User: The target is a bacterial TfoX/Sxy family protein: MPYNEALAEKVRRALAGTEGLTEKKMFGGVAFLVDGAMCVGVDKDDLIVRCAKEETDALLAQEGVREFDLYGGRPMKGWLLLGPEATGTAAGFTAWIDFARGQALRPQKSAGRRPKTP
The starting design is a 91-residue minibinder: GKLYIYRIPIEDLPLSEIYSAFVLERHGLVRVEVDDDNMYVIADRSLEDIRNFVENELPKVEKEYSPEEMEEVIKDILLFILFLEEVGKQQ

Backbone model:
């Protein structure tokens, strides 16, 4: 199964009421967007969140936080995977959702020059 | 042959484009490399050839998605190819 539907539903409920919230399915994941900006992704049992590139190494030191590295060997700075050890408690889950919402509300720099989906 | 290299900043890179690039790699159409600042999409064939594969062959070989999911996936990859065309015009 490409992503945990129950986890996606938890994210959906936690983000309910957020202005500009949309969902987009992808190849084995789902992305929750705020005004088109990436907020939270769900892939298998992990959450995908953005962070500042310079914060990446420090955040990777937290329990359950892993490199975002599709198919190995290509970790991307500024992106994190959050496993069940990070998100399996109510406090941890809520803290990471709040973090992700804050990241999504920051101005986008490079993504606005793409063709829009018809 | 000629190599086509597309350099894409990773700051605020849409997740759909990341996934699209790696699907293309899984089917042998590109190689993906990443450094601290950029994702690089490297191809030994034209974007037109890649688009033709995505439109005509990918639906035949990718079985993990329903027809509705596959249509959406193809649209995302085709949009990504259009973006790569724009990147290539600037290089």
């Amino acid at each position: 199964m490409p992503y945990n539907e129950a986890l996606a539903e938890k994210v959906r409920r936690a983000l309910a009421g957020t202005e500009g919230l949309t969902e987009k399915k992808m190849f084995g994941g789902v992305a929750f967007l705020v005004d088109g900006a990436m907020c939270v992704g769900v892939d298998k049992d992990d959450l995908i969140v953005r962070c500042a590139k310079e914060e990446t190494d420090a955040l990777l030191a937290q329990e359950g936080v892993r490199e975002f590295d599709l198919y190995g060997g290509r970790p991307m700075k500024g992106w994190l995977l959050l496993g069940p050890e990070a998100t399996g408690t109510a406090a941890g889950f809520t803290a990471w959702i709040d973090f992700a919402r804050g990241q999504a509300l920051r101005p986008q720099k490079s993504a606005g020059r793409r063709p829009k989906t018809p | 042959g000629k190599l086509y290299i597309y350099r894409i900043p990773i700051e605020d890179l849409p997740l759909s484009e990341i996934y699209s690039a790696f699907v293309l790699e899984r089917h042998g159409l590109v190689r993906v490399e990443v450094d601290d600042d950029n994702m690089y999409v490297i191809a030994d064939r034209s974007l037109e050839d890649i688009r033709n594969f995505v439109e005509n062959e990918l639906p035949k070989v990718e079985k993990e998605y329903s027809p509705e999911e596959m249509e959406e996936v193809i649209k995302d990859i085709l949009l990504f190819i259009l973006f790569l065309e724009e990147v290539g015009k600037q290089q």
How does it sit?

Expert: Every structure and outcome here is computed, not measured. The binder's first helix lays L15, I18, Y19 and F22 against a largely hydrophobic target surface including M26, F27, F68, L70, Y71, M76 and W79. Around it, binder E17, E25 and D76 form salt bridges with target R114, R74 and K24. Each step edits the best design so far, called the parent.

User: Binder loop residue L13 only grazes target M76, W79 and R114. Does L13->F improve predicted recognition?

Expert: No, it worsens greatly, and the binder can't be reliably placed. A rigid ring may not fit here.

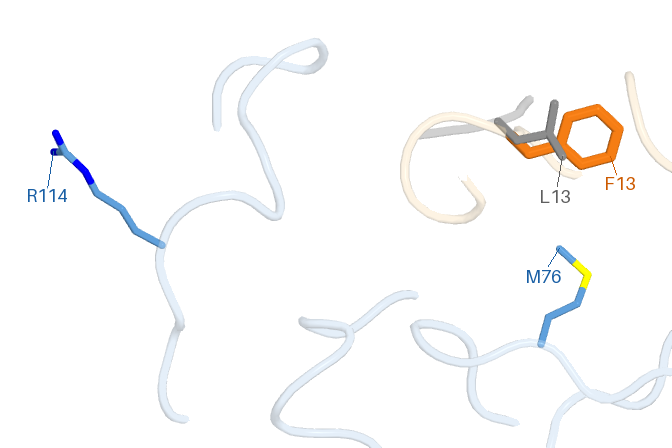
L13->F near target M76 and R114, with the old side chain gray, the new one orange and target residues blue. These views use one predicted model apiece and draw its polar contacts as dashes; the discussion ignores those that don't recur across predictions.

User: In helix 1, E17 pairs with target R114, and I18 rests on F68, M76 and W79. Is E17->F/I18->G predicted to beat the parent?

Expert: No, it falls far behind, with no dependable pose. Losing either the charge or the hydrophobic side chain could be responsible.

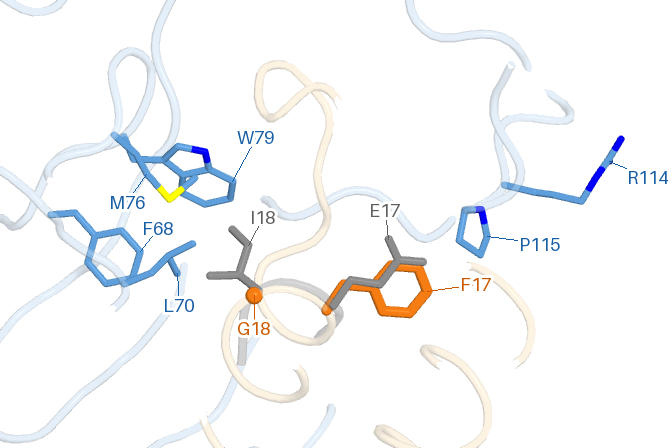
E17->F/I18->G beside target F68, M76, W79 and R114.

User: Strand residue V34 touches target R74 and M76, the latter shared with I18. How would I18->F/V34->F change the modelled interaction?

Expert: It would weaken it sharply, leaving the placement uncertain. The rings may crowd M76, but neither edit is isolated.

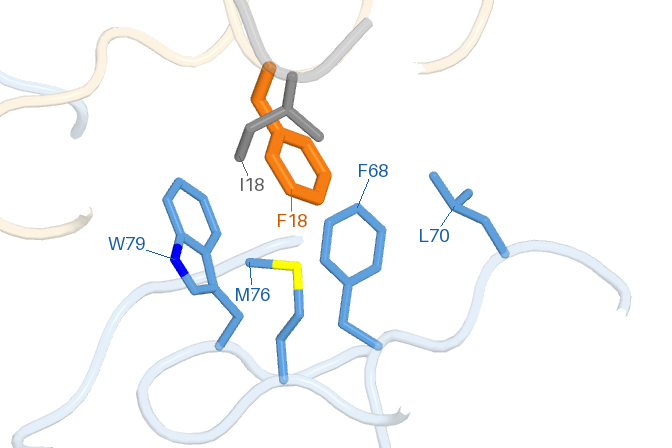
I18->F beside target F68, L70, M76 and W79.

User: Loop residue E11 brushes target K109 and S110, while D76 in helix 3 pairs with K24. How is predicted binding affected by E11->S/D76->K?

Expert: Very negatively, and no clear pose emerges. K76 could repel target K24, though S11 may contribute too.

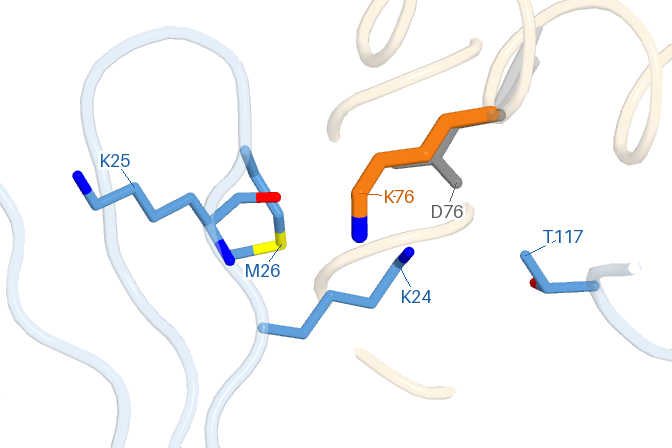
D76->K overlaid on the parent's pose, near target K24 and M26.

User: In helix 1, E25 pairs with target R74, and R26 skims Y71. Does E25->P/R26->D improve computed recognition?

Expert: No, it is far worse, and the pose is unresolved. Proline removes the pairing charge and may distort the helix, but the effect of D26 can't be separated.

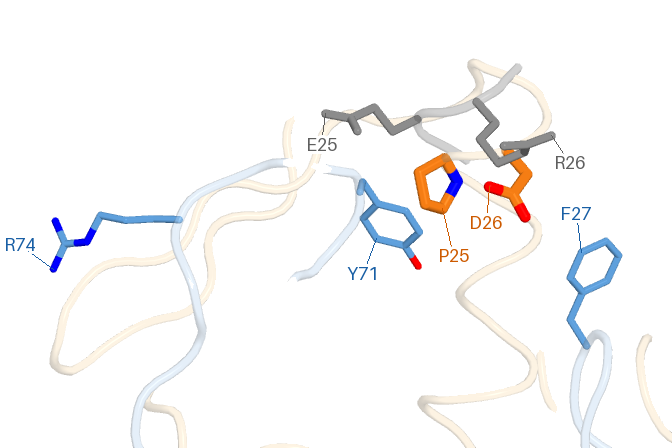
E25->P/R26->D near target F27, Y71 and R74.

User: Loop residue D36 lies against target K77. Is D36->N a predicted improvement?

Expert: No, it is roughly equal, so the parent stays. N36 makes a backbone hydrogen bond with target K53 instead, and the charge seems dispensable.

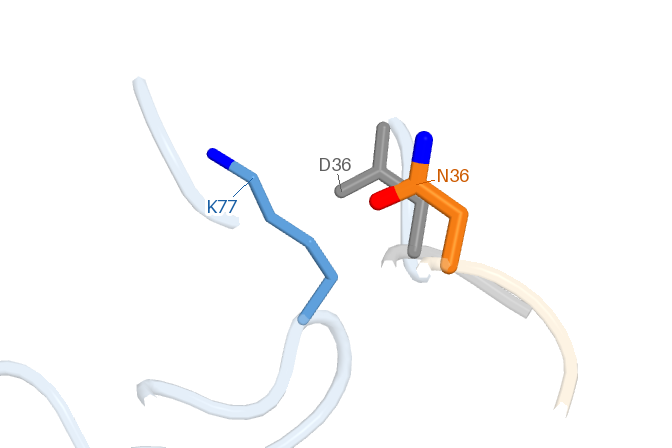
D36->N beside target K77.

User: S20 in helix 1 has no lasting target contact, and L79 in helix 3 touches K116 and T117. How would S20->K/L79->P change the modelled interaction?

Expert: It would weaken it greatly, with no trustworthy placement. Proline may disrupt helix 3, or the added positive charge may be unwelcome.

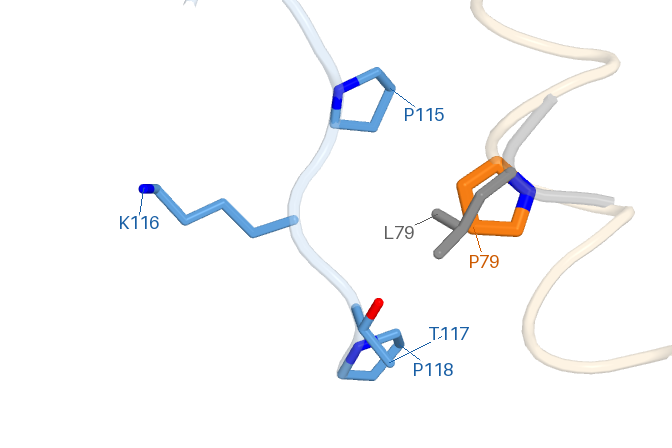
L79->P overlaid on the parent's pose, near target P115, K116 and T117.

User: Back to E17, which leans on target R114 and pairs with it. How is predicted binding affected by E17->D?

Expert: It isn't, really. D17 keeps the salt bridge, suggesting that either acid can reach.

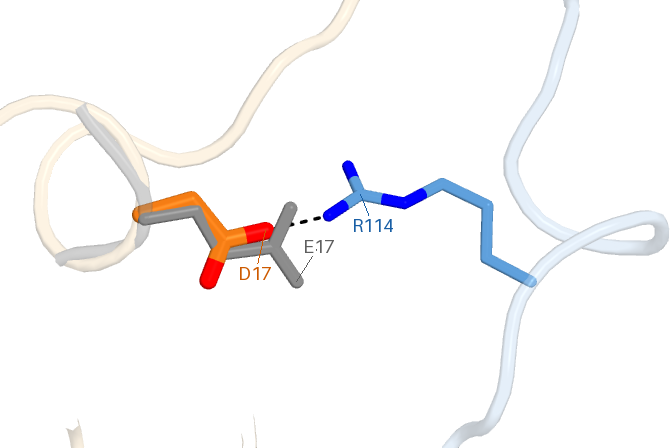
E17->D beside target R114.

User: Strand residue V32 makes a backbone hydrogen bond with target R74. Does V32->Y improve predicted recognition?

Expert: No, it is about the same. Y32 keeps that bond, rests against R74 and hydrogen-bonds to the L70 backbone, so extra contacts need not bring a gain.

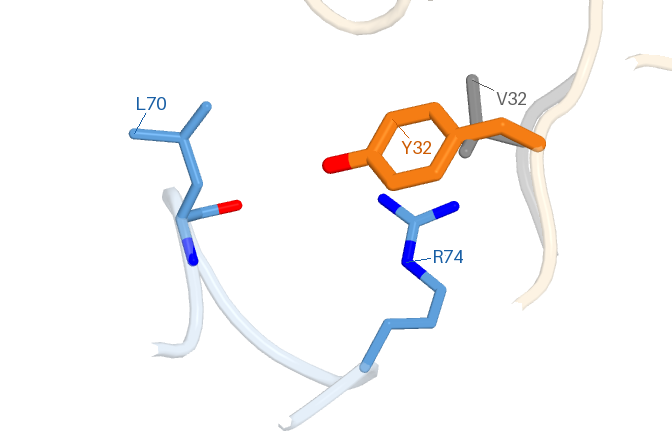
V32->Y beside target L70 and R74.

User: R26 makes only glancing contact with target Y71. Is R26->E predicted to beat the parent?

Expert: No, they are about level. E26 just brushes target F27 and Y71, probably too peripheral for its charge to matter.

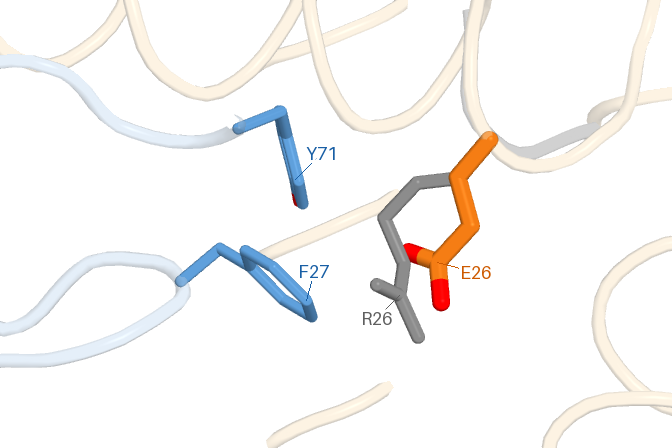
R26->E near target F27 and Y71.

User: Y19 in helix 1 sits against target M26, F27 and L70 and hydrogen-bonds to D43. How would Y19->N change the modelled interaction?

Expert: It would weaken it. N19 still touches M26 and F27 but loses L70 and D43. A short polar side chain probably covers this greasy patch poorly.

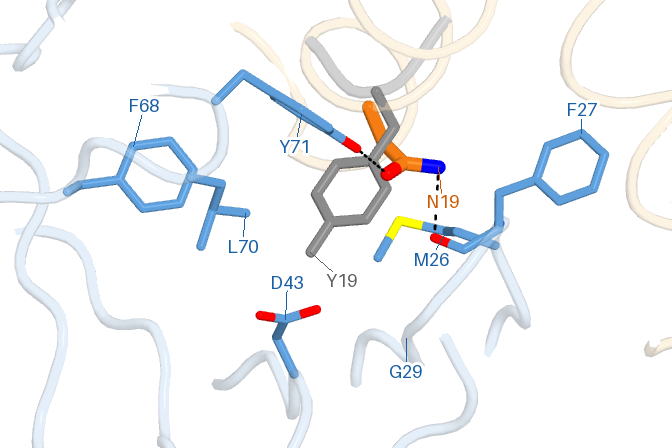
Y19->N among target M26, F27, D43 and L70.

User: At that same site, how is predicted binding affected by Y19->M?

Expert: Positively, and this becomes the parent. M19 lies against target F27, while binder D76 also meets F27 and E72 gains a salt bridge with K24. The D43 bond is evidently dispensable, and a flexible nonpolar chain may let helix 3 settle closer.

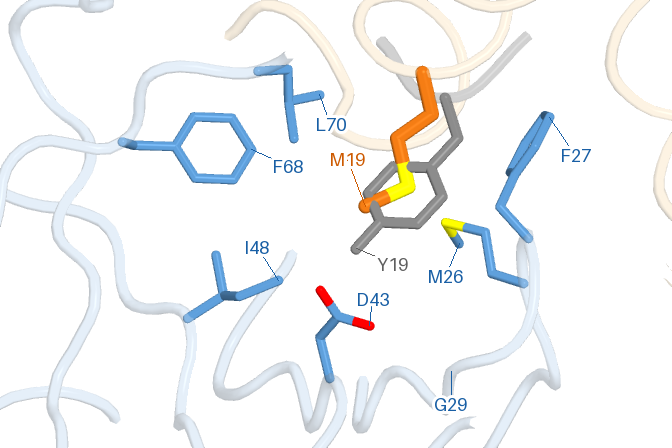
Y19->M among target M26, F27, D43 and L70.

User: I18 rests on target F68, M76 and W79, and F83 in helix 3 on R114 and P115. Does I18->Y/F83->Y improve predicted recognition?

Expert: Yes, and both edits carry forward. Y18 touches target F68, L70, Y71 and M76 and hydrogen-bonds to the L70 backbone. Y83 adds contact with R113 and a hydrogen bond to R114. Both combine a ring with a useful hydroxyl, so either could explain the gain.

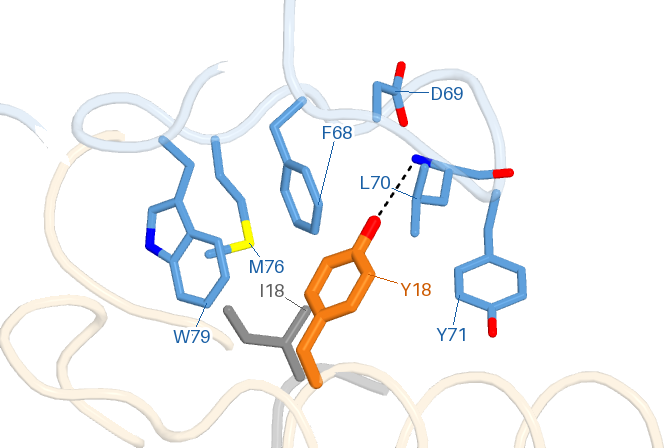
I18->Y among target F68, L70, Y71 and M76.

User: With Y18 in that hydrophobic site, bonded to target L70, is Y18->H a predicted improvement?

Expert: No, a step backward. H18 keeps M76 and hydrogen-bonds with Y71, but loses F68 and L70. The smaller, more polar ring probably fills the site less well.

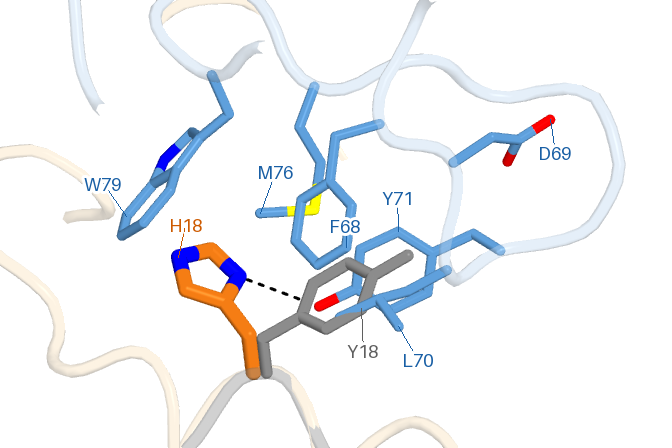
Y18->H among target F68, L70, Y71 and M76.

User: And how would Y18->K, replacing the same ring, change the modelled interaction?

Expert: It would weaken it greatly, and the binder shifts. K18 touches target M76 and makes a backbone hydrogen bond with Y71, but F68 and L70 are lost again. A charge likely suits these hydrophobic neighbours poorly.

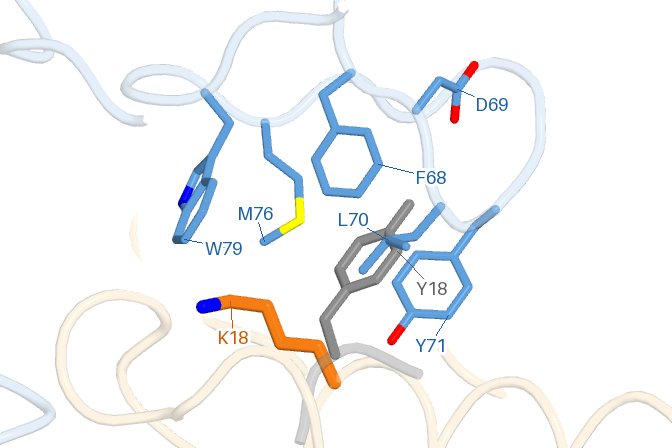
Y18->K among target F68, L70, Y71 and M76.

User: In the current parent, M19 touches target F27, L70 and Y71. How is predicted binding affected by M19->I?

Expert: Very negatively. I19 meets M26, F27 and Y71 but loses L70, and binder L15, S16 and V73 lose contact with target I48, M26 and F27, respectively. Hydrophobicity alone seems insufficient: methionine and tyrosine both reach farther and don't branch next to the backbone.

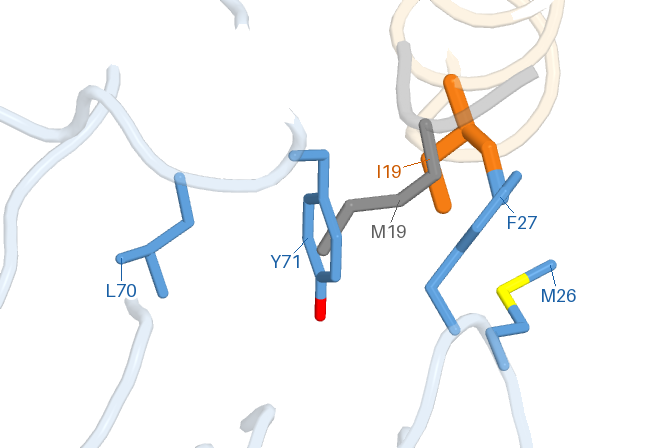
M19->I among target M26, F27, L70 and Y71.

User: F22 in helix 1 lies against target Y71 and R74. Does F22->E improve computed recognition?

Expert: No, it drops steeply, and no reliable pose remains. An acid might pair with R74, but presumably can't replace the ring's broad contact.

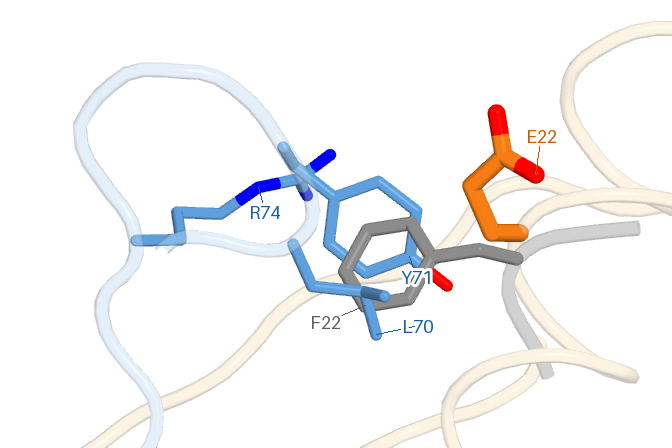
F22->E near target L70, Y71 and R74.

User: P14, in the loop before helix 1, rests on target R114. Is P14->E predicted to beat the parent?

Expert: Yes, and it becomes the parent. E14 only skims target G36, A37, M38, W79 and R114, while binder L13 gains contact with M76. These contacts don't clearly explain the gain, though a freer loop or an acid near R114 might help.

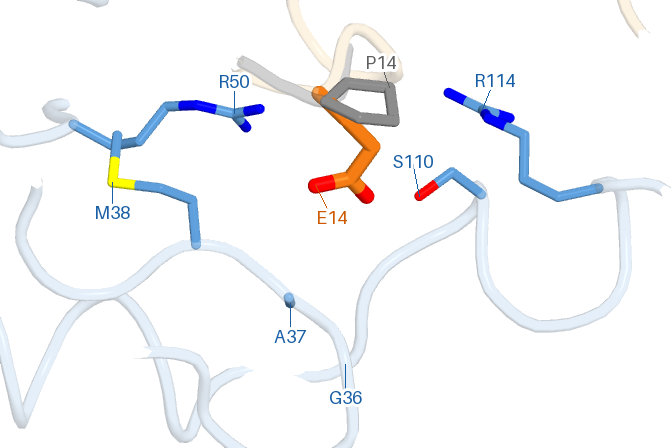
P14->E near target G36, A37, M38 and R114.

User: Which design is best overall, and what does this target want?

Expert: The best carries P14->E/I18->Y/Y19->M/F83->Y and is predicted to bind far better than the start, with a confidently modelled interface: GKLYIYRIPIEDLELSEYMSAFVLERHGLVRVEVDDDNMYVIADRSLEDIRNFVENELPKVEKEYSPEEMEEVIKDILLFILYLEEVGKQQ

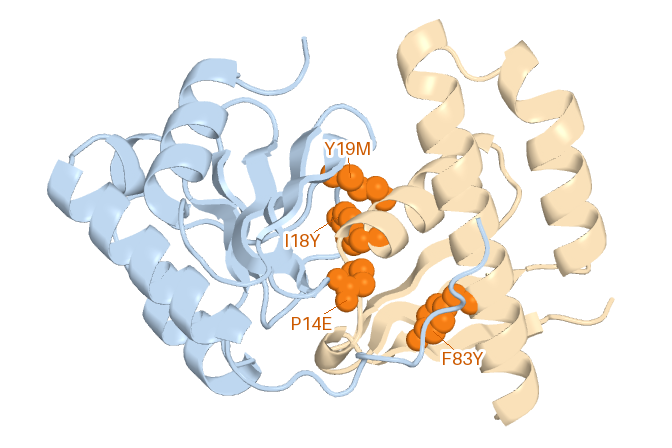
The whole final complex, with the target pale blue, the binder pale orange and side chains that differ from the start as orange spheres.

Expert: The predictions favor a hydrophobic face on binder helix 1. That means tyrosine at 18 among target F68, L70, Y71 and M76, flexible methionine at 19 against F27, and phenylalanine at 22 against Y71 and R74. L13 and L15 add contact with target W79. Y83 lies against target R114, though its own benefit is unresolved.

Around this core, the favored design sets acids against the target's basic residues: binder 17 with R114, 25 with R74, 37 with K53, and 72 and 76 with K24. Glutamate is preferred to proline at 14, while 26, 32 and 36 tolerate some change.

The predictions disfavor phenylalanine at 13, histidine or lysine at 18, asparagine or isoleucine at 19, and glutamate at 22. Helix prolines and a positive charge facing target K24 also look risky, although that evidence comes only from paired edits.